User: Here is the target, a kinesin light chain from Pleosporales: MALYSNGQYKAAEKLDVEVMKARKRVLGDEHPNTLFSMNNLASTYSSQGLWGKAKELQVQVMEARKRVLSDEHPYTLISMNNLAFTLQSQARHEEALALMVHSTQS

And here is the starting nanobody: QVQLVESGGGLVQAGGSLKVSCAASGRTSSILLYAWFRQAPGKEREFVSGIYWLGLTLYADSVKGRFTISRDNTKNTVSLQMDSLKPEDTAVYYCAAARSPYGYYDDESGYDYWGQGTQVTVSS

The two are predicted to dock like this:
């Protein structure tokens, strides 16, 4: 489960990584529970603003679900939506940062 | 910091229709997924319907074909149109929102923000 409180993402990340690694070892890379753990770790990275790391995991989950389930399966569609949201969050942050830099230079 | 306020609950006869709405305010651009949950007397809270940022909709099997979730981004509202209502649909309906997809979409523990609920009563 998530160990969320304000500012405790490192503890949640460490636990999520250990769960994912154990499930990969025991269940295999494409097992639904392994993919669920990867999704949770991606969510933890996204909460920290680490959108690059979130994206890497979300692409892997999405592509595994396409292979195992289908392009049209609800879980595959959810994975596509999750990836799109991560990309949009990253773009929104980069746009805000660019505006801040511009305002301090003028 | 997102606030959710439900409205539109009430009393309706079996076979009737009702629309509940959820007004969202605050940092709504951070929300990936809105959902409706419901809790009948003496039962655990259960997932009813959800709508993702890109518009993907999901429904519990018990409401498929009868309920329609929609979102108006201009007004920051999420609505649940409930048709062909049954007494079994009687519950407090809660609006919920998640910033990220931690866990399963139908697991209440993954939702960061909750409204206070609106009562829907379906008489036989």
């Amino acid at each position: 489960m998530a160990l969320y409180s304000n500012g405790q993402y490192k503890a949640a990340e460490k636990l999520d990584v250990e769960v994912m690694k154990a499930r990969k070892r025991v269940l295999g890379d494409e097992h639904p529970n392994t993919l669920f753990s990867m999704n949770n770790l991606a969510s933890t990275y996204s909460s920290q603003g680490l959108w690059g790391k979130a994206k890497e995991l979300q692409v892997q989950v999405m592509e595994a679900r396409k292979r195992v389930l289908s392009d049209e399966h609800p879980y595959t569609l959810i994975s596509m939506n999750n990836l799109a949201f991560t990309l949009q969050s990253q773009a929104r942050h980069e746009e805000a940062l660019a505006l801040m830099v511009h305002s301090t230079q003028s | 910091q997102v606030q959710l306020v439900e409205s539109g609950g009430g009393l309706v006869q079996a076979g009737g229709s009702l629309k509940v709405s959820c007004a969202a305010s605050g940092r709504t651009s951070s929300i990936l997924l809105y959902a409706w949950f419901r809790q009948a007397p003496g039962k655990e809270r259960e997932f009813v319907s959800g709508i993702y940022w890109l518009g993907l909709t999901l429904y519990a099997d018990s409401v498929k074909g009868r309920f329609t979730i929609s979102r108006d981004n201009t007004k920051n509202t999420v609505s649940l149109q409930m048709d062909s209502l049954k007494p079994e649909d009687t519950a407090v309906y809660y609006c919920a929102a998640a910033r990220s997809p931690y866990g399963y979409y139908d697991d209440e523990s993954g939702y960061d923000y909750w409204g206070q609920g609106t009562q829907v009563t379906v008489s036989s």

Where do they meet?

Reply: On the target's helices. Binder CDR3 lies against target D16, F36, N40 and S43, CDR2 against target L77 to Q88, and CDR1 against target F85. Numbering is sequential along each chain, not an antibody scheme. All structures and binding outcomes here are computed, not measured.

User: Edits are always in the binder, and the parent sequence is the best so far. What does L56Q+Y102H do?

Reply: L56 rests on target L77 and I78, while Y102 hydrogen-bonds to target D16 and contacts N40 and S43. Predicted affinity falls sharply, and no reliable pose emerges. Glutamine may suit the greasy patch poorly, and histidine may fall short of D16.

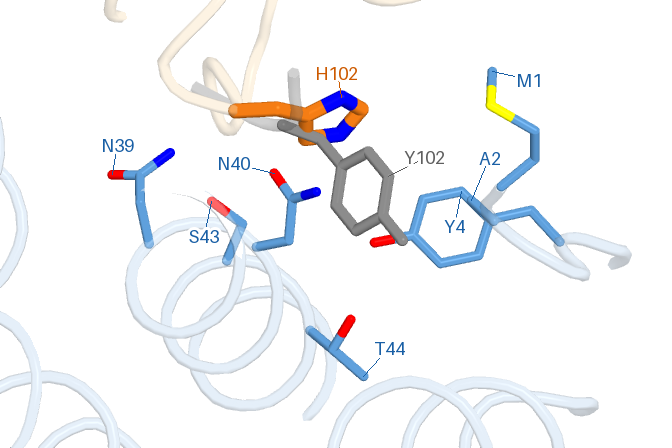
Y102H overlaid on the parent's pose near target N39, N40 and S43, with the old side chain gray, the new orange and the target blue. These views use one predicted model apiece and draw its polar contacts as dashes; the discussion ignores those that don't recur across predictions.

User: And Y102N+G103T?

Reply: Besides Y102's contacts, G103 bonds through its backbone to target N40. The variant is far less likely to bind, by the model, and has no dependable pose. Asparagine lacks tyrosine's reach, and threonine could crowd the turn.

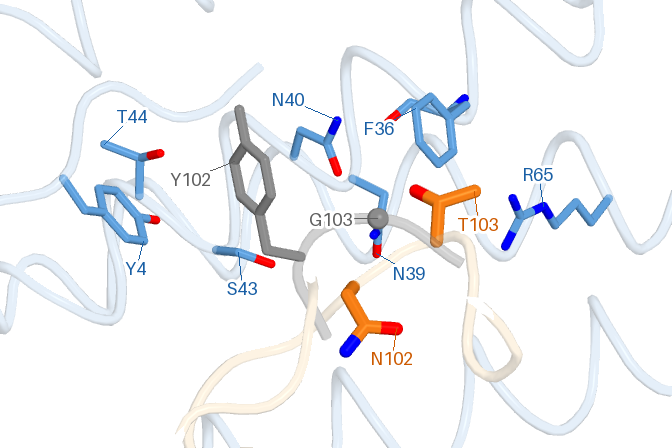
Y102N+G103T overlaid on the parent's pose near target F36, N40 and S43.

User: What about L32D+S100Y?

Reply: L32 leans on target F85, and S100 only grazes target S43 and S47. Predicted affinity rises, making this the parent sequence. D32 keeps F85 and hydrogen-bonds to target N81. Y100 covers target S43, S46, S47 and F85 and bonds to W51 and S89, plausibly filling space that serine leaves empty. Binder S29 also gains a backbone bond to target R92. Either edit could drive the gain.

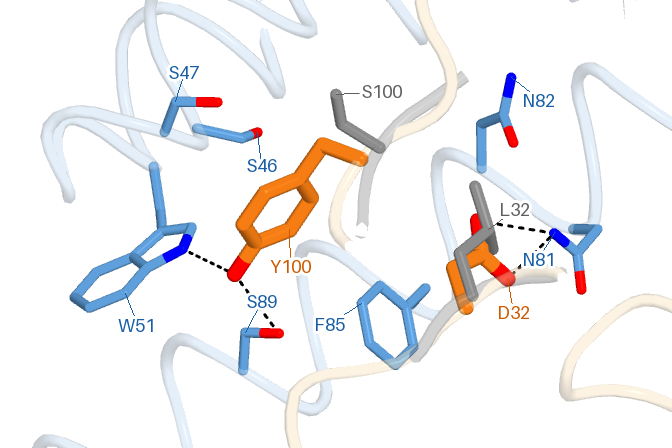
L32D+S100Y among target S47, W51, N81, F85 and S89.

User: How does W53F+Y100P fare?

Reply: W53 lies against target A84, F85 and Q88, with a backbone bond to N81, and Y100 makes the contacts just described. Predicted affinity is much lower, with no trustworthy pose. Proline removes the phenol ring and may distort CDR3.

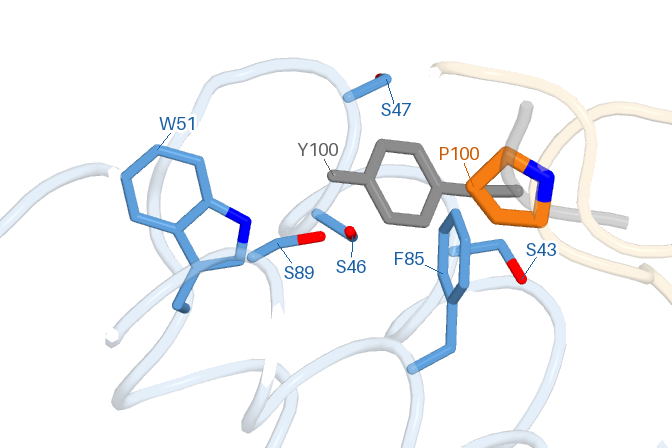
Y100P near target S43, S47, W51 and F85.

User: S29Y+W53I?

Reply: S29 has its backbone bond to target R92, and W53 spans target A84, F85 and Q88. This is predicted to bind far more weakly. Y29 merely rests on R92, I53 retains only F85, and binder Y100 loses its hydrogen bonds. Isoleucine probably cannot replace the broad indole.

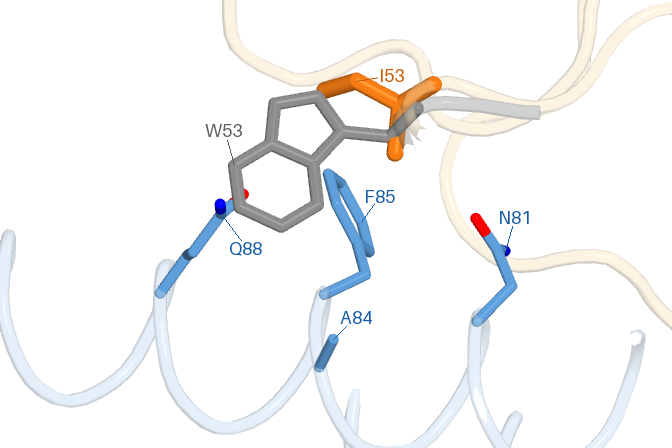
W53I beside target N81, A84, F85 and Q88.

User: What happens with Y102I+Y104R?

Reply: Y102 engages target D16 and N40, and Y104 sits on target F36. The result is far inferior by the score and cannot be placed confidently. Isoleucine cannot bond to D16, and arginine brings charge to an aromatic contact.

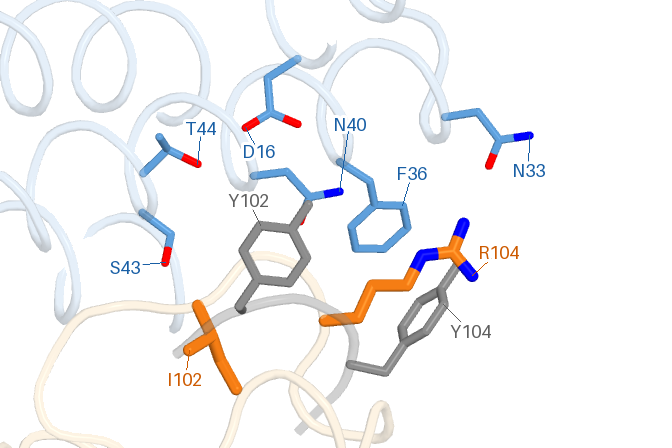
Y102I+Y104R near target D16, F36 and N40.

User: And W53M+L54Y?

Reply: Both original residues contact target A84 and make backbone bonds to N81, and W53 also reaches F85 and Q88. Predicted affinity falls steeply. M53 keeps only F85. Y54 bonds to target Q88 and touches A84 and F85, but binder S29 and Y100 lose their hydrogen bonds. The new ring apparently does not make up for the indole.

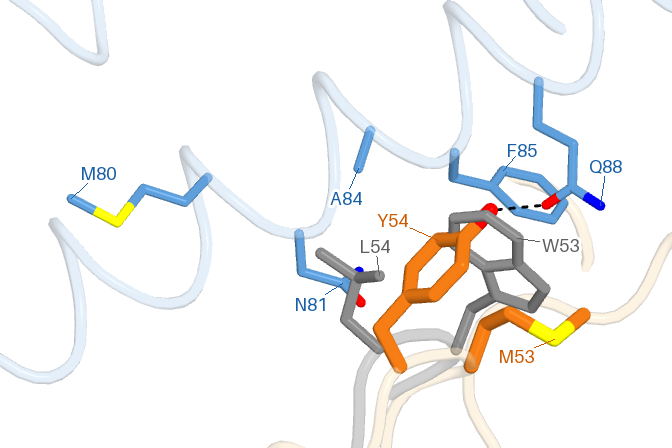
W53M+L54Y against target N81, A84, F85 and Q88.

User: What about S30P+L58F?

Reply: S30 just brushes target F85, and L58 has no consistent partner. Predicted affinity rises greatly, and this becomes the parent sequence. P30 nestles against target F85 and R92, and F58 reaches target P74 and I78. Added nonpolar contact at both edges probably outweighs losses such as the bonds to target R92 and S89, though neither edit is tested alone.

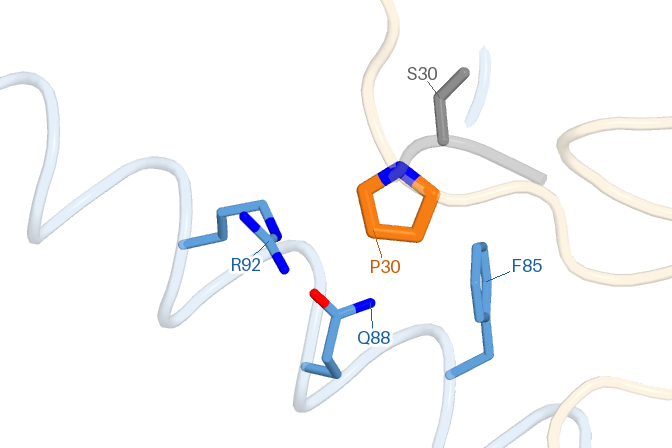
S30P beside target F85, Q88 and R92.

User: How about W53F+L56V?

Reply: W53 now contacts target N81, F85 and Q88, and L56 covers target L77 and I78. Binding is predicted to be weaker. F53 keeps the same partners, but V56 loses I78, as does binder Y105, and Y100's bond to target W51 goes. Valine may be too short here.

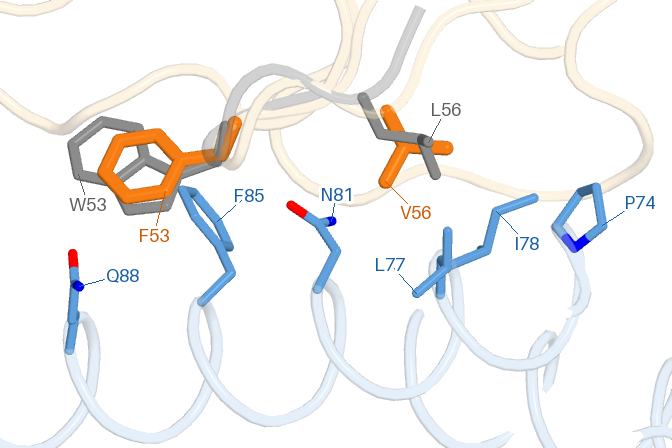
W53F+L56V near target L77, I78, F85 and Q88.

User: L54V+Y100L?

Reply: L54 bonds through its backbone to target N81, while Y100 covers the target's serine patch and F85 and bonds to W51. The variant is inferior by the score. V54 keeps its bond and L100 keeps the packing, but leucine has no hydroxyl for W51, which may explain the drop.

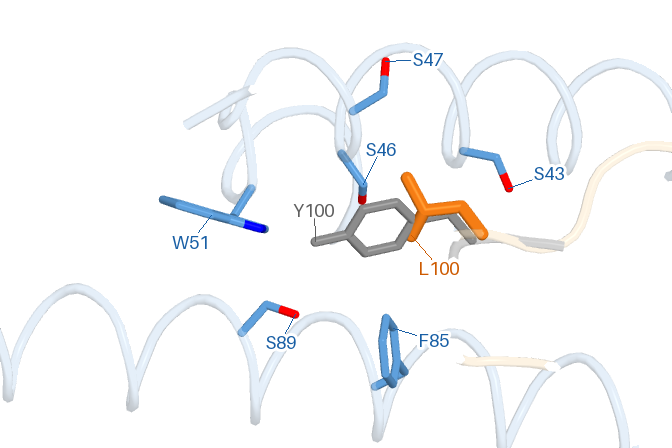
Y100L among target S43, S46, S47, W51 and F85.

User: What does Y102D+Y104K do?

Reply: Y102 holds target D16 and N40, and Y104 meets target F36. By the model, binding is much less likely. Both new residues touch F36, and D102 makes a backbone bond to target N39, but the bonds to D16, N40 and W51 vanish. D16 plausibly repels another acid.

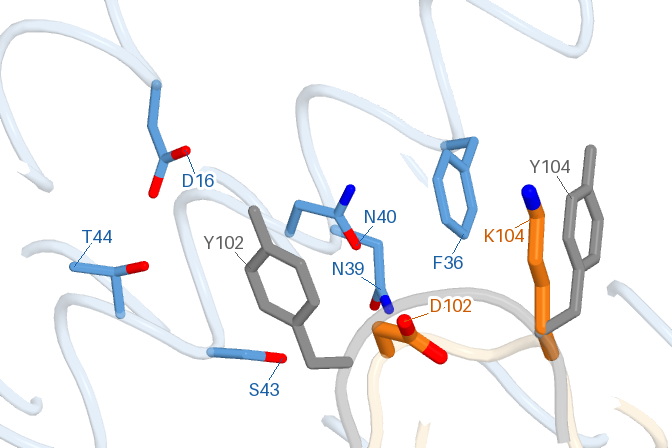
Y102D+Y104K near target D16, F36, N39 and N40.

User: And Y100V+Y102E?

Reply: These tyrosines bond to target W51 and D16, respectively, and pack around them. Predicted affinity is far lower. V100 retains only target S43 and S47, and E102 hardly reaches target N40, S43 and T44. Losing both rings likely leaves CDR3 with little grip.

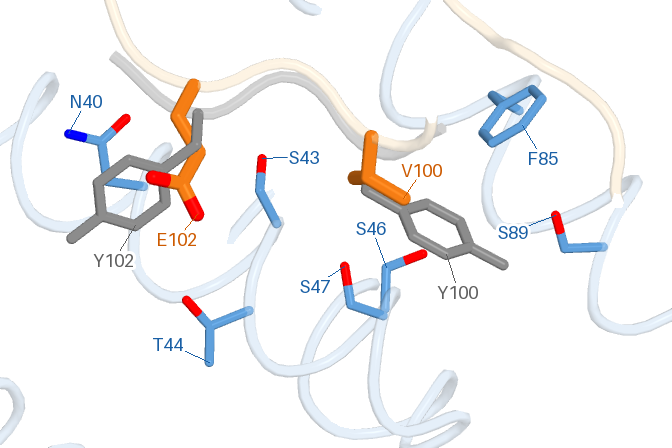
Y100V+Y102E near target N40, S43, T44 and S47.

User: L54N+Y100A?

Reply: L54 bonds to target N81, and Y100 stretches from target S43 to W51 and F85. Predicted affinity falls a long way. N54 keeps the backbone bond, though binder W53 loses its own. A100 touches only S43, probably leaving a gap.

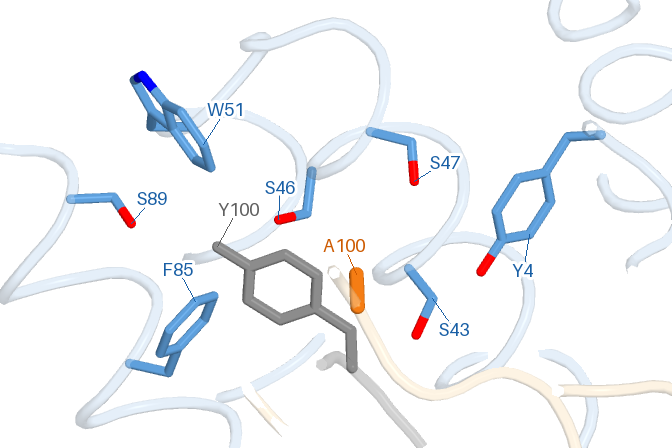
Y100A near target S43, S47, W51 and F85.

User: What about D32W+W53F?

Reply: Both original residues bond to target N81 and touch F85, and W53 also meets Q88. The pair is predicted to bind much more weakly. W32 bonds to target N82 instead, and binder positions 32, 53 and 54 all lose their N81 bonds. Since F53 keeps that bond alongside V56, the bulky W32 is the likelier disruptor.

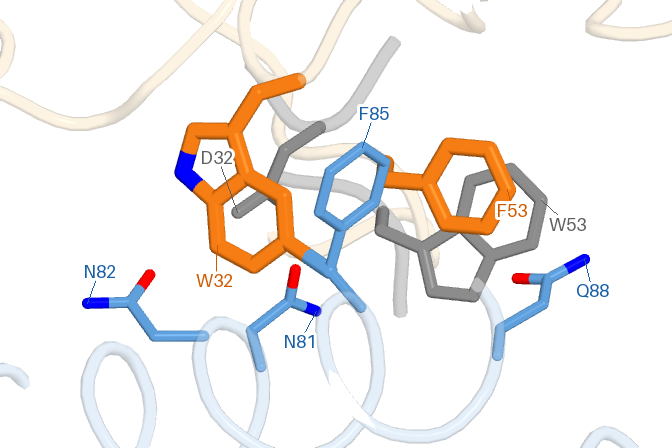
D32W+W53F around target N81, N82, F85 and Q88.

User: How does F58I+P101F fare?

Reply: F58 covers target P74 and I78, and P101 has a backbone bond to target S43. This variant is far inferior by the score. I58 finds no stable partner, like the original leucine, suggesting that the ring's reach matters. F101 keeps the bond but adds nothing, and binder Y100 and Y105 lose contacts.

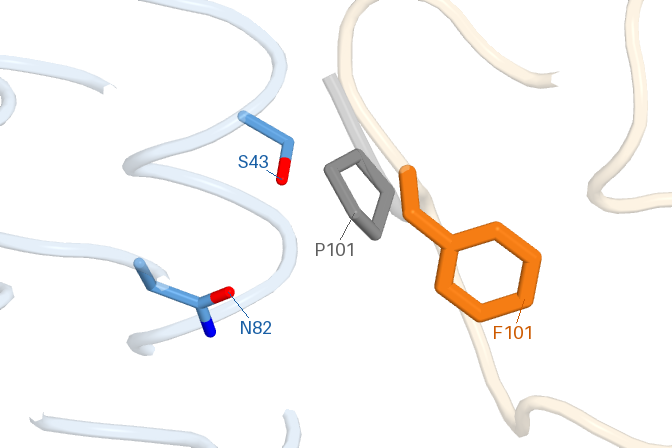
P101F beside target S43 and N82.

User: And L54W+Y100F?

Reply: L54's backbone bonds to target N81, and Y100 packs on the target's serines and bonds to W51. Predicted affinity falls heavily, with no credible pose. The missing hydroxyl alone seems insufficient, since L100 also lacks it yet docks, so tryptophan's bulk may contribute.

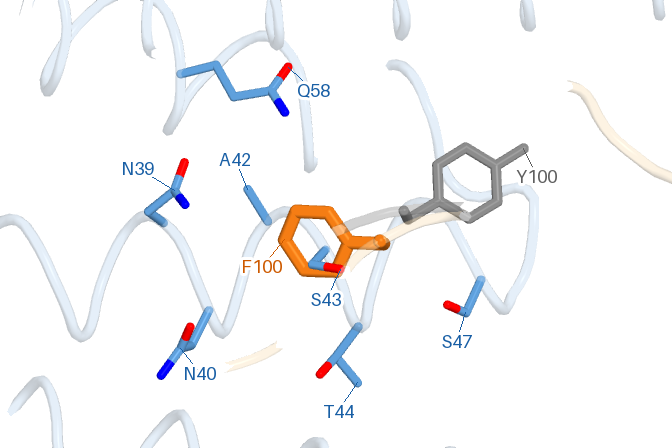
Y100F overlaid on the parent's pose near target S43, T44 and S47.

User: L54I+Y104V?

Reply: L54 holds target N81 by its backbone, and Y104 rests on target F36. The variant is less likely to bind, by the model. Both contacts persist, but binder Y100's bond to target W51 disappears. The local contacts do not explain why.

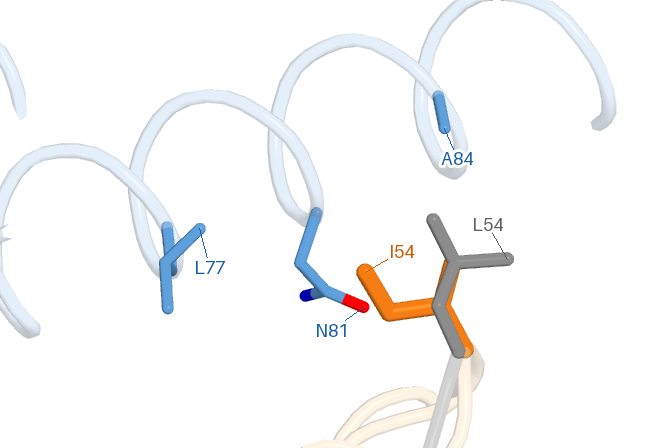
L54I near target L77, N81 and A84.

User: What happens with I31K+Y102G?

Reply: I31 skims target F85, and Y102 engages target D16 and N40. Predicted affinity is much lower. The pose shifts: K31 meets F85, G102 bonds by its backbone to target R65, and binder P30 and D32 lose contacts. Removing the tyrosine may release an anchor.

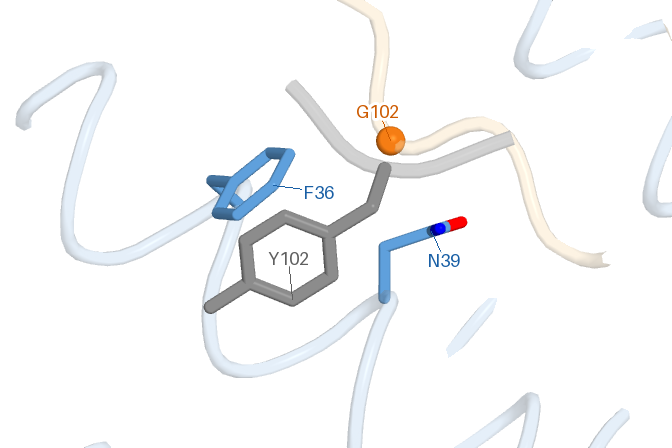
Y102G near target F36 and N39, with the old binder overlaid on the new pose.

User: And P30L+L54I?

Reply: P30 sits against target F85 and R92, and L54 bonds to target N81. Predicted affinity falls markedly. I54 keeps its bond, but L30 scarcely reaches either partner, and the bond to target W51 goes. L54I costs less alongside Y104V, which hints that proline's compact, rigid ring matters.

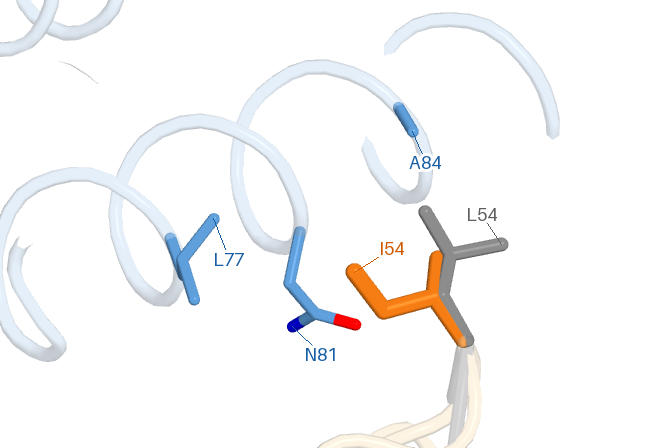
L54I beside target L77, N81 and A84.

User: Which design comes out best?

Reply: The one carrying S30P+L32D+L58F+S100Y. It has a confidently modelled interface and is predicted to bind far more tightly than the start.

Its sequence is: QVQLVESGGGLVQAGGSLKVSCAASGRTSPIDLYAWFRQAPGKEREFVSGIYWLGLTFYADSVKGRFTISRDNTKNTVSLQMDSLKPEDTAVYYCAAARYPYGYYDDESGYDYWGQGTQVTVSS

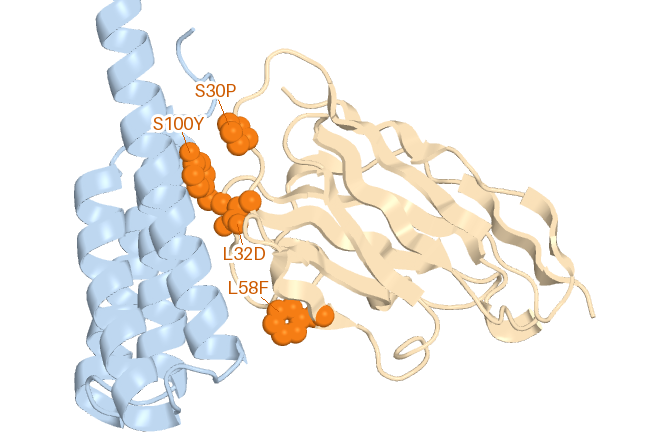
The final complex, with the target pale blue, the binder pale orange and the changed side chains as orange spheres.

User: So what does this target want from a binder?

Reply: The predictions favor broad rings on its helices, secured by hydrogen bonds. In CDR3, that means Y100 over the target's serines and reaching W51, Y102 reaching target D16, and Y104 and Y105 on target F36 and I78. Binder P101 and G103 supply backbone bonds.

Around target F85, they favor a compact P30 and a broad W53, with D32 and the backbone of W53 and L54 bonding to target N81. The target's nonpolar patch of P74, L77 and I78 suits binder Y52, L56 and F58.

They disfavor replacing Y100 or Y102, shrinking W53 or F58, putting acids near target D16, and adding bulk at binder 32 or 54. Because every variant pairs two edits, each preference for a single position remains an inference.